Side-chain edits to a minibinder against a bacterial MaoC family protein

The starting design is an 84-residue minibinder that lays a strand and a helix against its target, a bacterial MaoC family protein.

Target sequence: MAEVIDVGFEAKVTVQVTDKMIQQFAELSGDHNPIHLNDEYASKTRFGRRIAHGMIVGALISRALVDGIGQGGIYLAQNMKFVNPVFVDDTIVITIKITGLRKEKGIATVETNVAKVNGDVVVKGDAVIMMSSTGPTGI

Starting binder sequence: QDFEFSFEPLARKYLKDDNPELYREVLRAARRFQRFMRRIGGKPEDYRLFYNLLVEALRRYKENGGDAELLRRDLKKIMRRFEQ

Predicted starting complex, target first:
Amino acid sequence: MAEVIDVGFEAKVTVQVTDKMIQQFAELSGDHNPIHLNDEYASKTRFGRRIAHGMIVGALISRALVDGIGQGGIYLAQNMKFVNPVFVDDTIVITIKITGLRKEKGIATVETNVAKVNGDVVVKGDAVIMMSSTGPTGI
Amino acid sequence: QDFEFSFEPLARKYLKDDNPELYREVLRAARRFQRFMRRIGGKPEDYRLFYNLLVEALRRYKENGGDAELLRRDLKKIMRRFEQ
Repeated sequence: MAEVIDVGFEAKVTVQVTDKMIQQFAELSGDHNPIHLNDEYASKTRFGRRIAHGMIVGALISRALVDGIGQGGIYLAQNMKFVNPVFVDDTIVITIKITGLRKEKGIATVETNVAKVNGDVVVKGDAVIMMSSTGPTGI
Repeated sequence: QDFEFSFEPLARKYLKDDNPELYREVLRAARRFQRFMRRIGGKPEDYRLFYNLLVEALRRYKENGGDAELLRRDLKKIMRRFEQ
């Protein structure tokens, strides 16, 4: 049943970005920047509150691609422009949309946009995914 | 964490200009499917399967000259598969 998904396919994942996620990402990545982890430090910044690591949003985009397009896909590229921060406990909506498909190669171009539930844009982005298992490609 | 597919772009591609009544019928079926999946804790692979079955039904509709009754029968079959 390959290639039923086509240009125009769209799926959404809604996720609350919790303190637990932030703590776990700091441990995983080693990124202990106090802007993410220390309330007092963050209160003195232009943000006024702790913000999530931008790359947590990248990790959640990756999940949304698997959930939407299916398992076994290989990331070839990801572009992200970070527009607004995600504060602790904000809820975000990740929207993936296939905008291009090279069926003979199994390569999809995917919009990967993220907004808060209030509509504020968090990430403008796009990805290139290998959906076919026939070629030696991968991340 | 909530998961949702957008079925409107798929229905629009095949039906919105060709048969607006069927367009609305497909969207109602898709909303019913998603409500059911939320109730039973449906997984992303269930949504992908529904999407694939709907694409096939819509392709058959087009290949058979816009046969509305064929699509309605296919939709009923799809809904029964998930709700049983």

Every structure and binding effect described here is computed, and none is measured.

Strand 1 of the binder pairs with a target strand: binder D2, E4 and S6 form backbone hydrogen bonds with target T14, K12 and E10, respectively. Between them, binder F3 and F5 rest their rings on the target. On helix 3, binder P44 and R48 meet the target stretch from V66 to G70, where a helix ends, while binder Y51, N52 and V55 cover a hydrophobic patch formed by target V4, I5 and F9. Binder K13, on helix 1, adds a salt bridge to target D6.

Each trial edits the best binder so far, called the incumbent, and is compared with it.

1. Q1R changes the first residue of strand 1, where glutamine only grazes target T14 and V15. The variant ranks about level, and the starting design stays the incumbent. Arginine merely brushes target T14, and binder Y51 loses contact with target I5. The position probably lies too near the edge of the interface to matter much.

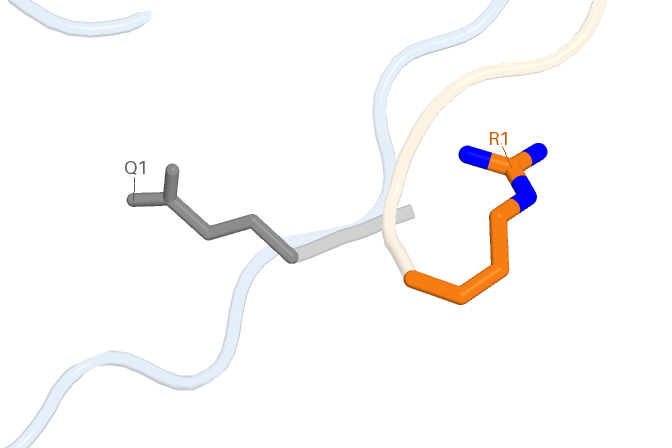
Q1R, with the old side chain gray and the new one orange; target residues, blue in close-ups, are too distant to be drawn here. Here and below, any dashes link polar atoms that lie close in one sampled model; only those that persist from model to model count as bonds in the text.

2. D2T/F5M alters strand 1, where D2 pairs with the backbone of target T14 and F5 lies against target F9, A11 and G68. The pair is predicted to strengthen binding and is carried forward. Threonine keeps the backbone bond, while methionine touches only target F9. Binder F3 now reaches target A11 and G68, and binder P9 meets target G8, although binder S6 and N52 lose some packing. Threonine's preference for strands may help, as may the room methionine leaves for F3, but the effects cannot be separated.

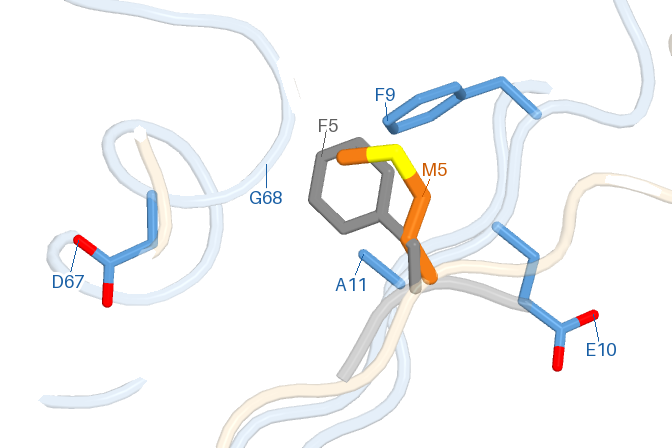
F5M beside target F9, E10, A11, D67 and G68.

3. P44E/R48Q acts on helix 3. P44 rests on target D67, while R48 hydrogen-bonds to the backbone of target V66 and D67 and touches G70. This variant ranks far lower, and it cannot be placed reliably on the target. Glutamate may repel target D67, and glutamine lacks arginine's reach and charge, so either edit could be responsible.

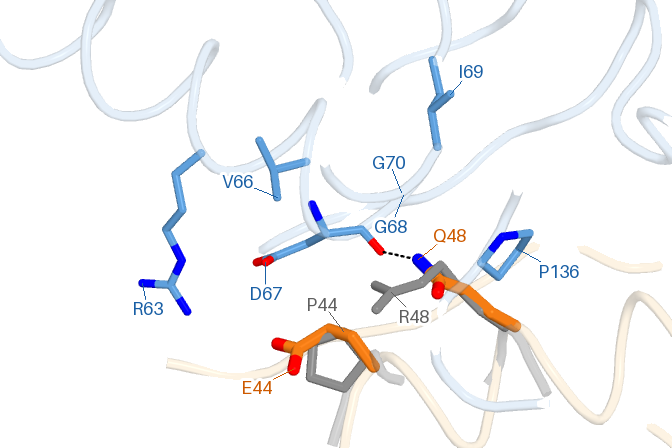
P44E/R48Q with target R63, V66, D67, G68 and G70.

4. M5W puts the largest aromatic side chain where methionine contacts target F9. Predicted binding weakens sharply, and no dependable bound arrangement emerges. Since both phenylalanine and methionine fit here, tryptophan plausibly exceeds the available space.

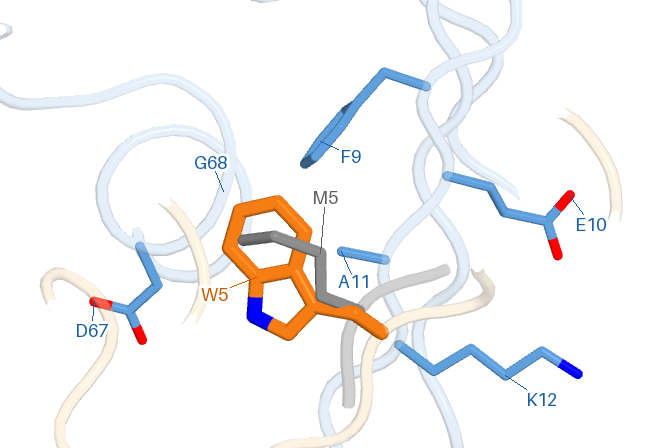
M5W near target F9, A11, D67 and G68.

5. R48P/Y51R replaces the arginine bonded to the backbone of target V66 and D67, along with the tyrosine covering target V4, I5 and F9. The result ranks far below the incumbent, with its position on the target uncertain. Proline tends to break helices, and arginine brings charge to a hydrophobic patch; both may contribute.

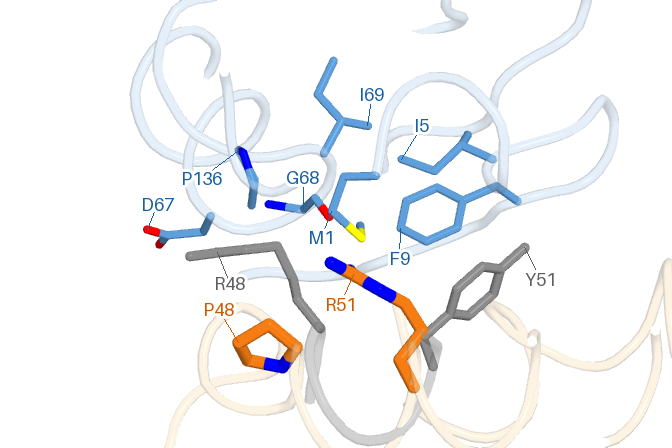
R48P/Y51R with target I5, F9, D67 and G68.

6. F3I substitutes a branched aliphatic side chain for the strand 1 ring that touches target A11, V13, D67 and G68. Predicted binding is essentially unchanged, and the incumbent keeps F3. Isoleucine retains target V13 and D67, while binder M5 picks up target G68. Hydrophobic bulk seems to be enough here, even without a ring.

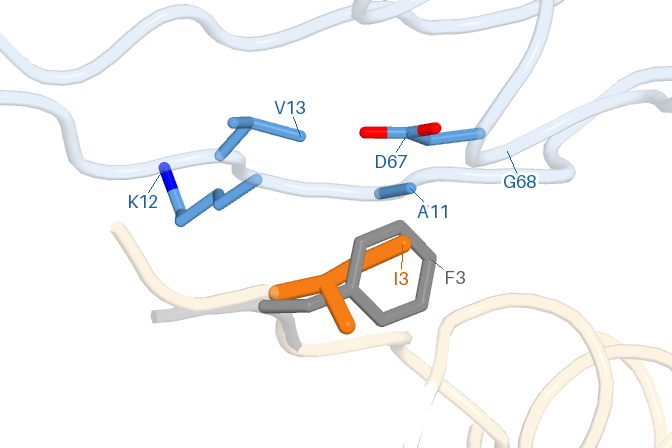
F3I among target A11, V13, D67 and G68.

7. P44V exchanges the helix 3 proline that sits against target D67. The edit is predicted to weaken binding. Valine still touches that aspartate, but binder R48 loses its hydrogen bond to target V66 and its contact with target G70. Proline may therefore set a local geometry that positions the arginine a turn away.

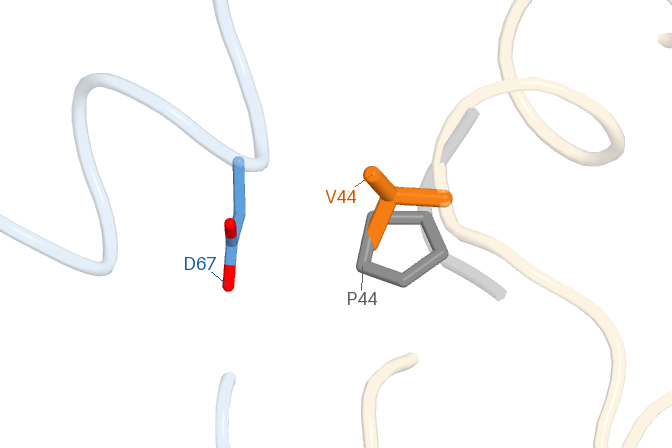
P44V next to target D67.

8. Q1N/Y51F shortens the glutamine now lying against target V15 and removes the hydroxyl from the ring on target V4, I5 and F9. The ranking hardly moves, and neither edit is kept. Both new residues preserve those contacts; asparagine adds a hydrogen bond to target R63, and phenylalanine also reaches target M1. The tyrosine hydroxyl looks dispensable, unless the edits offset each other.

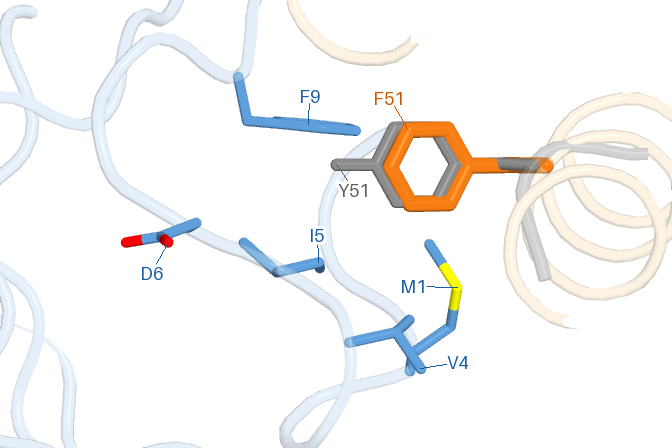
Y51F with target M1, V4, I5 and F9.

9. S6N enlarges a strand 1 residue whose backbone pairs with target E10. The variant ranks higher and becomes the incumbent. Asparagine maintains the pairing and also lies against E10, while binder E4 gains contact with target K12. A closer fit between the paired strands is the likely benefit.

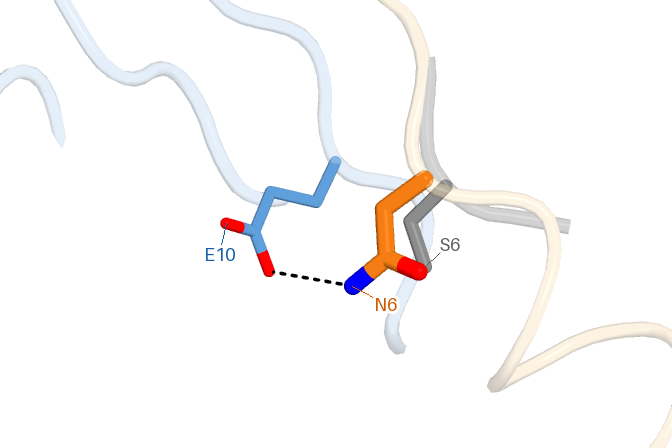
S6N alongside target E10.

10. F3Y adds a hydroxyl to the ring lodged among target A11, V13, D67 and G68. It ranks lower. Tyrosine keeps all these neighbours and even hydrogen-bonds to the backbone of target D67, so the contacts alone do not explain the loss. Stripping water from the hydroxyl may cost more than the new bond returns.

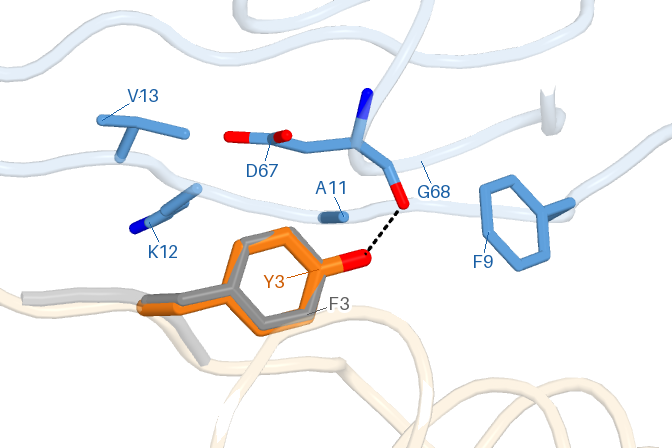
F3Y with target A11, V13, D67 and G68.

11. R48N places a short, neutral amide where arginine bonds to the backbone of target V66 and D67 and touches G70. Binding is predicted to weaken. Asparagine keeps the bond to target D67 and meets M1, but loses V66 and G70. A helix end exposes backbone carbonyls, which a long, positively charged donor probably satisfies better.

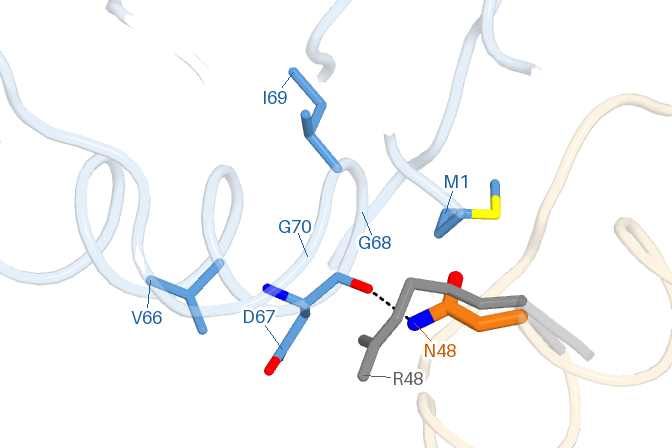
R48N near target M1, V66, D67 and G70.

12. F3D/N52M changes the ring that contacts target A11, V13, D67 and G68, together with a helix 3 asparagine that only skims target M1 and V4. The pair ranks much lower, and the modelling yields no trustworthy complex. A short acid in a largely nonpolar site beside target D67 is the likelier cause, though neither edit is tested alone.

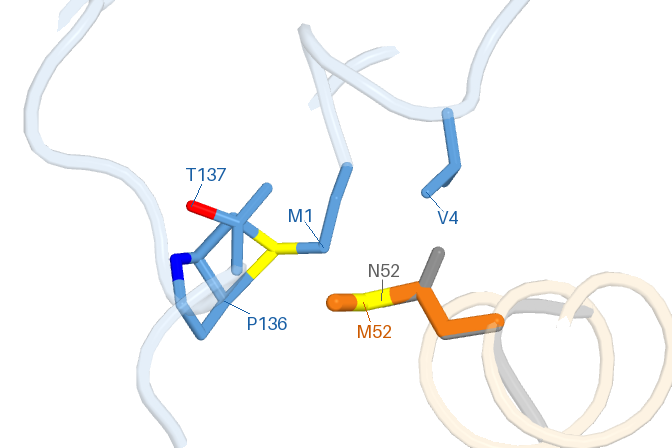
N52M with target M1, V4, P136 and T137.

13. Y51P puts proline into helix 3, replacing the ring that rests on target V4 and F9. The edit is predicted to weaken binding greatly, leaving the binder without a well-defined placement. Proline both removes the aromatic surface and lacks the backbone NH that a helix uses, so packing and fold may suffer together.

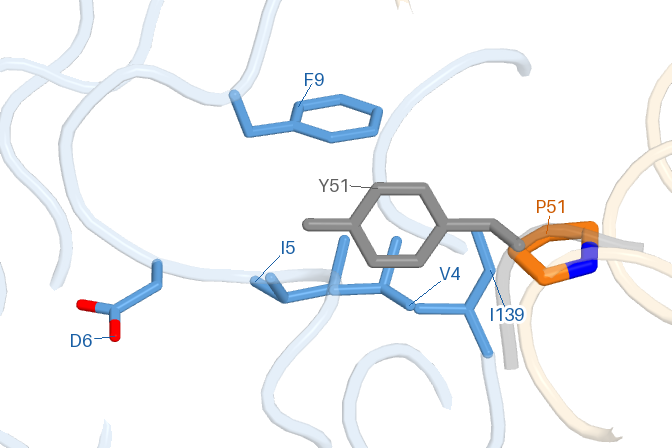
Y51P beside target V4, I5, D6 and F9.

14. R48K/Y51R exchanges the arginine at target V66, D67 and G70 and the tyrosine at target V4 and F9. It falls far below the incumbent. Lysine preserves the backbone hydrogen bonds but loses target G70. The new arginine touches target V4, I5 and F9 and bonds to the backbone of G68. With so much contact retained, charge on the hydrophobic patch is a reasonable suspect, although lysine may share the blame.

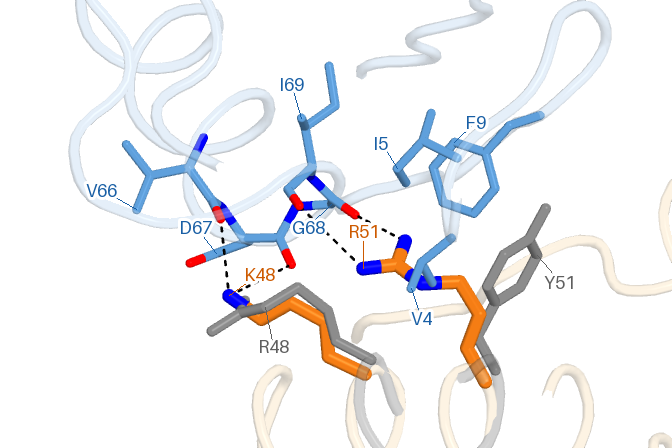
R48K/Y51R with target V4, I5, F9, V66, D67 and G68.

15. E4I makes a hydrophobic residue of the strand 1 glutamate that pairs with target K12 and lies against it. Predicted binding is much weaker. The backbone bond survives, but the packing with K12 disappears. Glutamate's negative charge probably complements the lysine, even though no salt bridge is modelled.

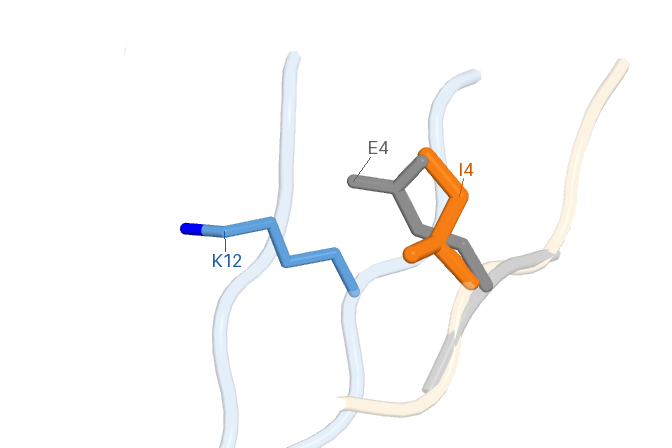
E4I next to target K12.

16. N6D/Y51R introduces charges where asparagine contacts target E10 and tyrosine covers target V4 and F9. The combination ranks far lower. Aspartate keeps the pairing and packing but sets its negative charge close to that of target E10. Arginine touches target F9 and bonds to the backbone of G68, while losing V4. Repulsion and poorer hydrophobic cover could each contribute.

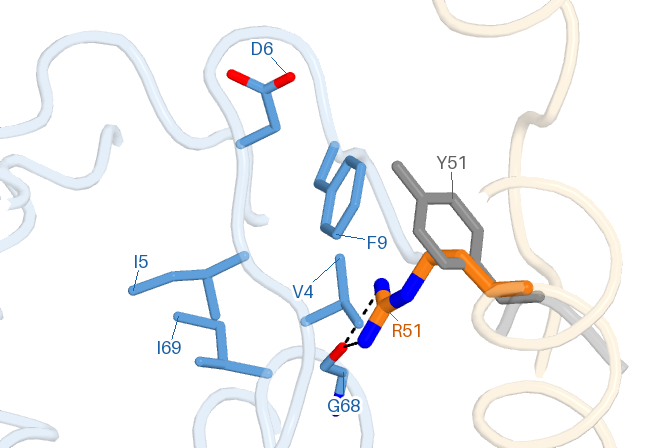
Y51R among target V4, I5, F9 and G68.

17. N52R lengthens the helix 3 residue that scarcely reaches target M1 and V4. The edit is predicted to strengthen binding and joins the incumbent. Arginine settles against target V4, and binder R48 and Y51 both gain contact with target M1. Its long aliphatic stem probably supplies packing while the charged tip can stay in water.

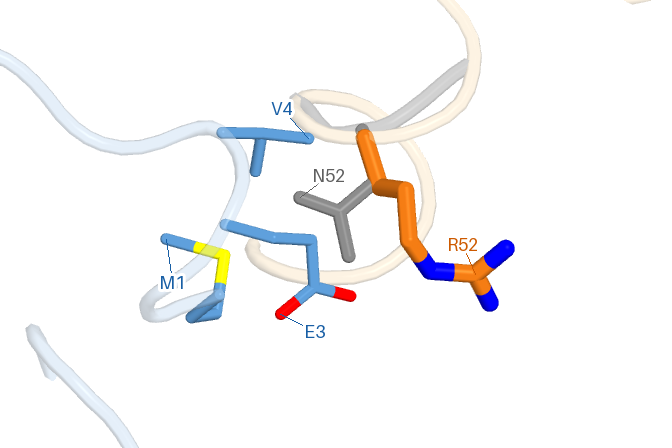
N52R with target M1, E3 and V4.

18. R48F offers a ring in place of the arginine that touches target M1, G68 and G70 and bonds to the backbone of V66 and D67. The variant ranks much lower. Phenylalanine contacts target I5, F9, G68 and I69 but cannot donate those hydrogen bonds. Elsewhere, binder E4 and R52 lose their packing, and binder N6 loses a hydrogen bond to target E10. Hydrophobic contact apparently cannot replace the polar anchor.

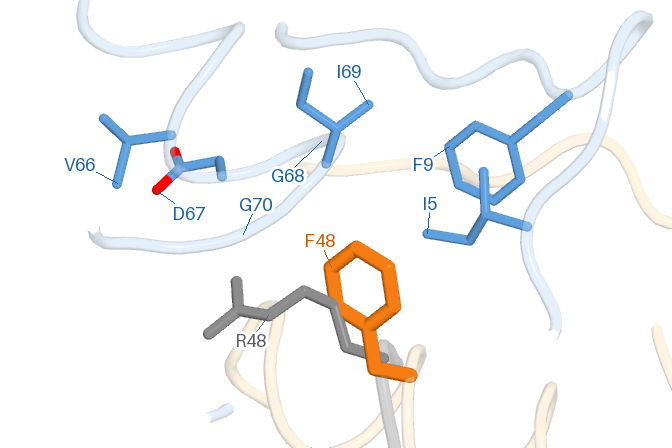
R48F near target I5, F9, V66, D67, G68 and I69.

19. E4S/R48F shortens the glutamate lying against target K12 and replaces the arginine bonded to target V66 and D67. A large weakening is predicted. Serine keeps only the backbone pairing, and phenylalanine meets target M1, I5, F9, G68 and I69. Binder N6 loses a hydrogen bond to target E10, and binder Y51 leaves target M1. Because R48F alone ranks far lower, serine's own effect is unclear.

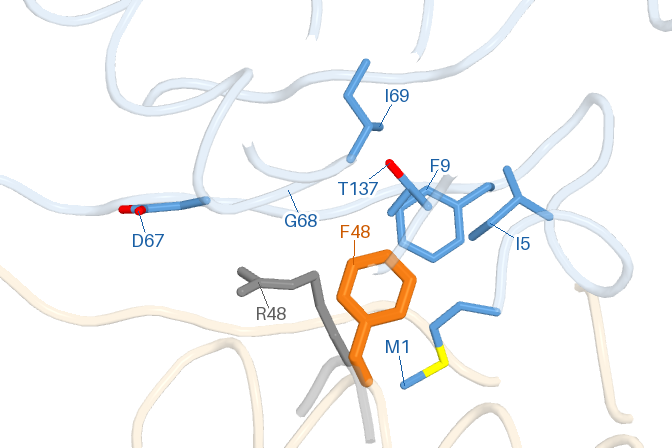
R48F with target M1, I5, F9, G68 and I69.

The best design overall is the incumbent from trial 17, which carries D2T/F5M/S6N/N52R. It ranks far higher than the start, and its interface is predicted with confidence.

Final binder sequence: QTFEMNFEPLARKYLKDDNPELYREVLRAARRFQRFMRRIGGKPEDYRLFYRLLVEALRRYKENGGDAELLRRDLKKIMRRFEQ

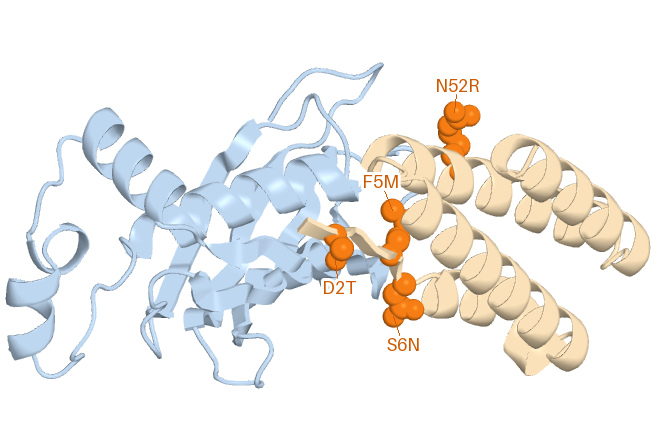
The final complex, with the target pale blue, the binder pale orange and side chains that differ from the start as orange spheres.

Against this target, the predictions favor a binder strand paired with target E10, K12 and T14. On the binder, they prefer glutamate to isoleucine at position 4, opposite the lysine, and asparagine to serine at position 6, where an acid risks repulsion. Position 3 suits a nonpolar side chain, phenylalanine or isoleucine, without a hydroxyl. Threonine at 2 and methionine at 5 are favored as a pair.

On binder helix 3, the predictions favor proline at 44 and arginine at 48, which reaches the backbone of target V66 and D67. The hydrophobic patch around target V4 and F9 is best served by tyrosine or phenylalanine at binder position 51, supported by arginine at 52. Binder V55 and the salt bridge from binder K13 persist but are untested. The choices to avoid are tryptophan at 5, a short or nonpolar residue at 48, proline at 51 and, judging from combined edits, charge at 3 or 51.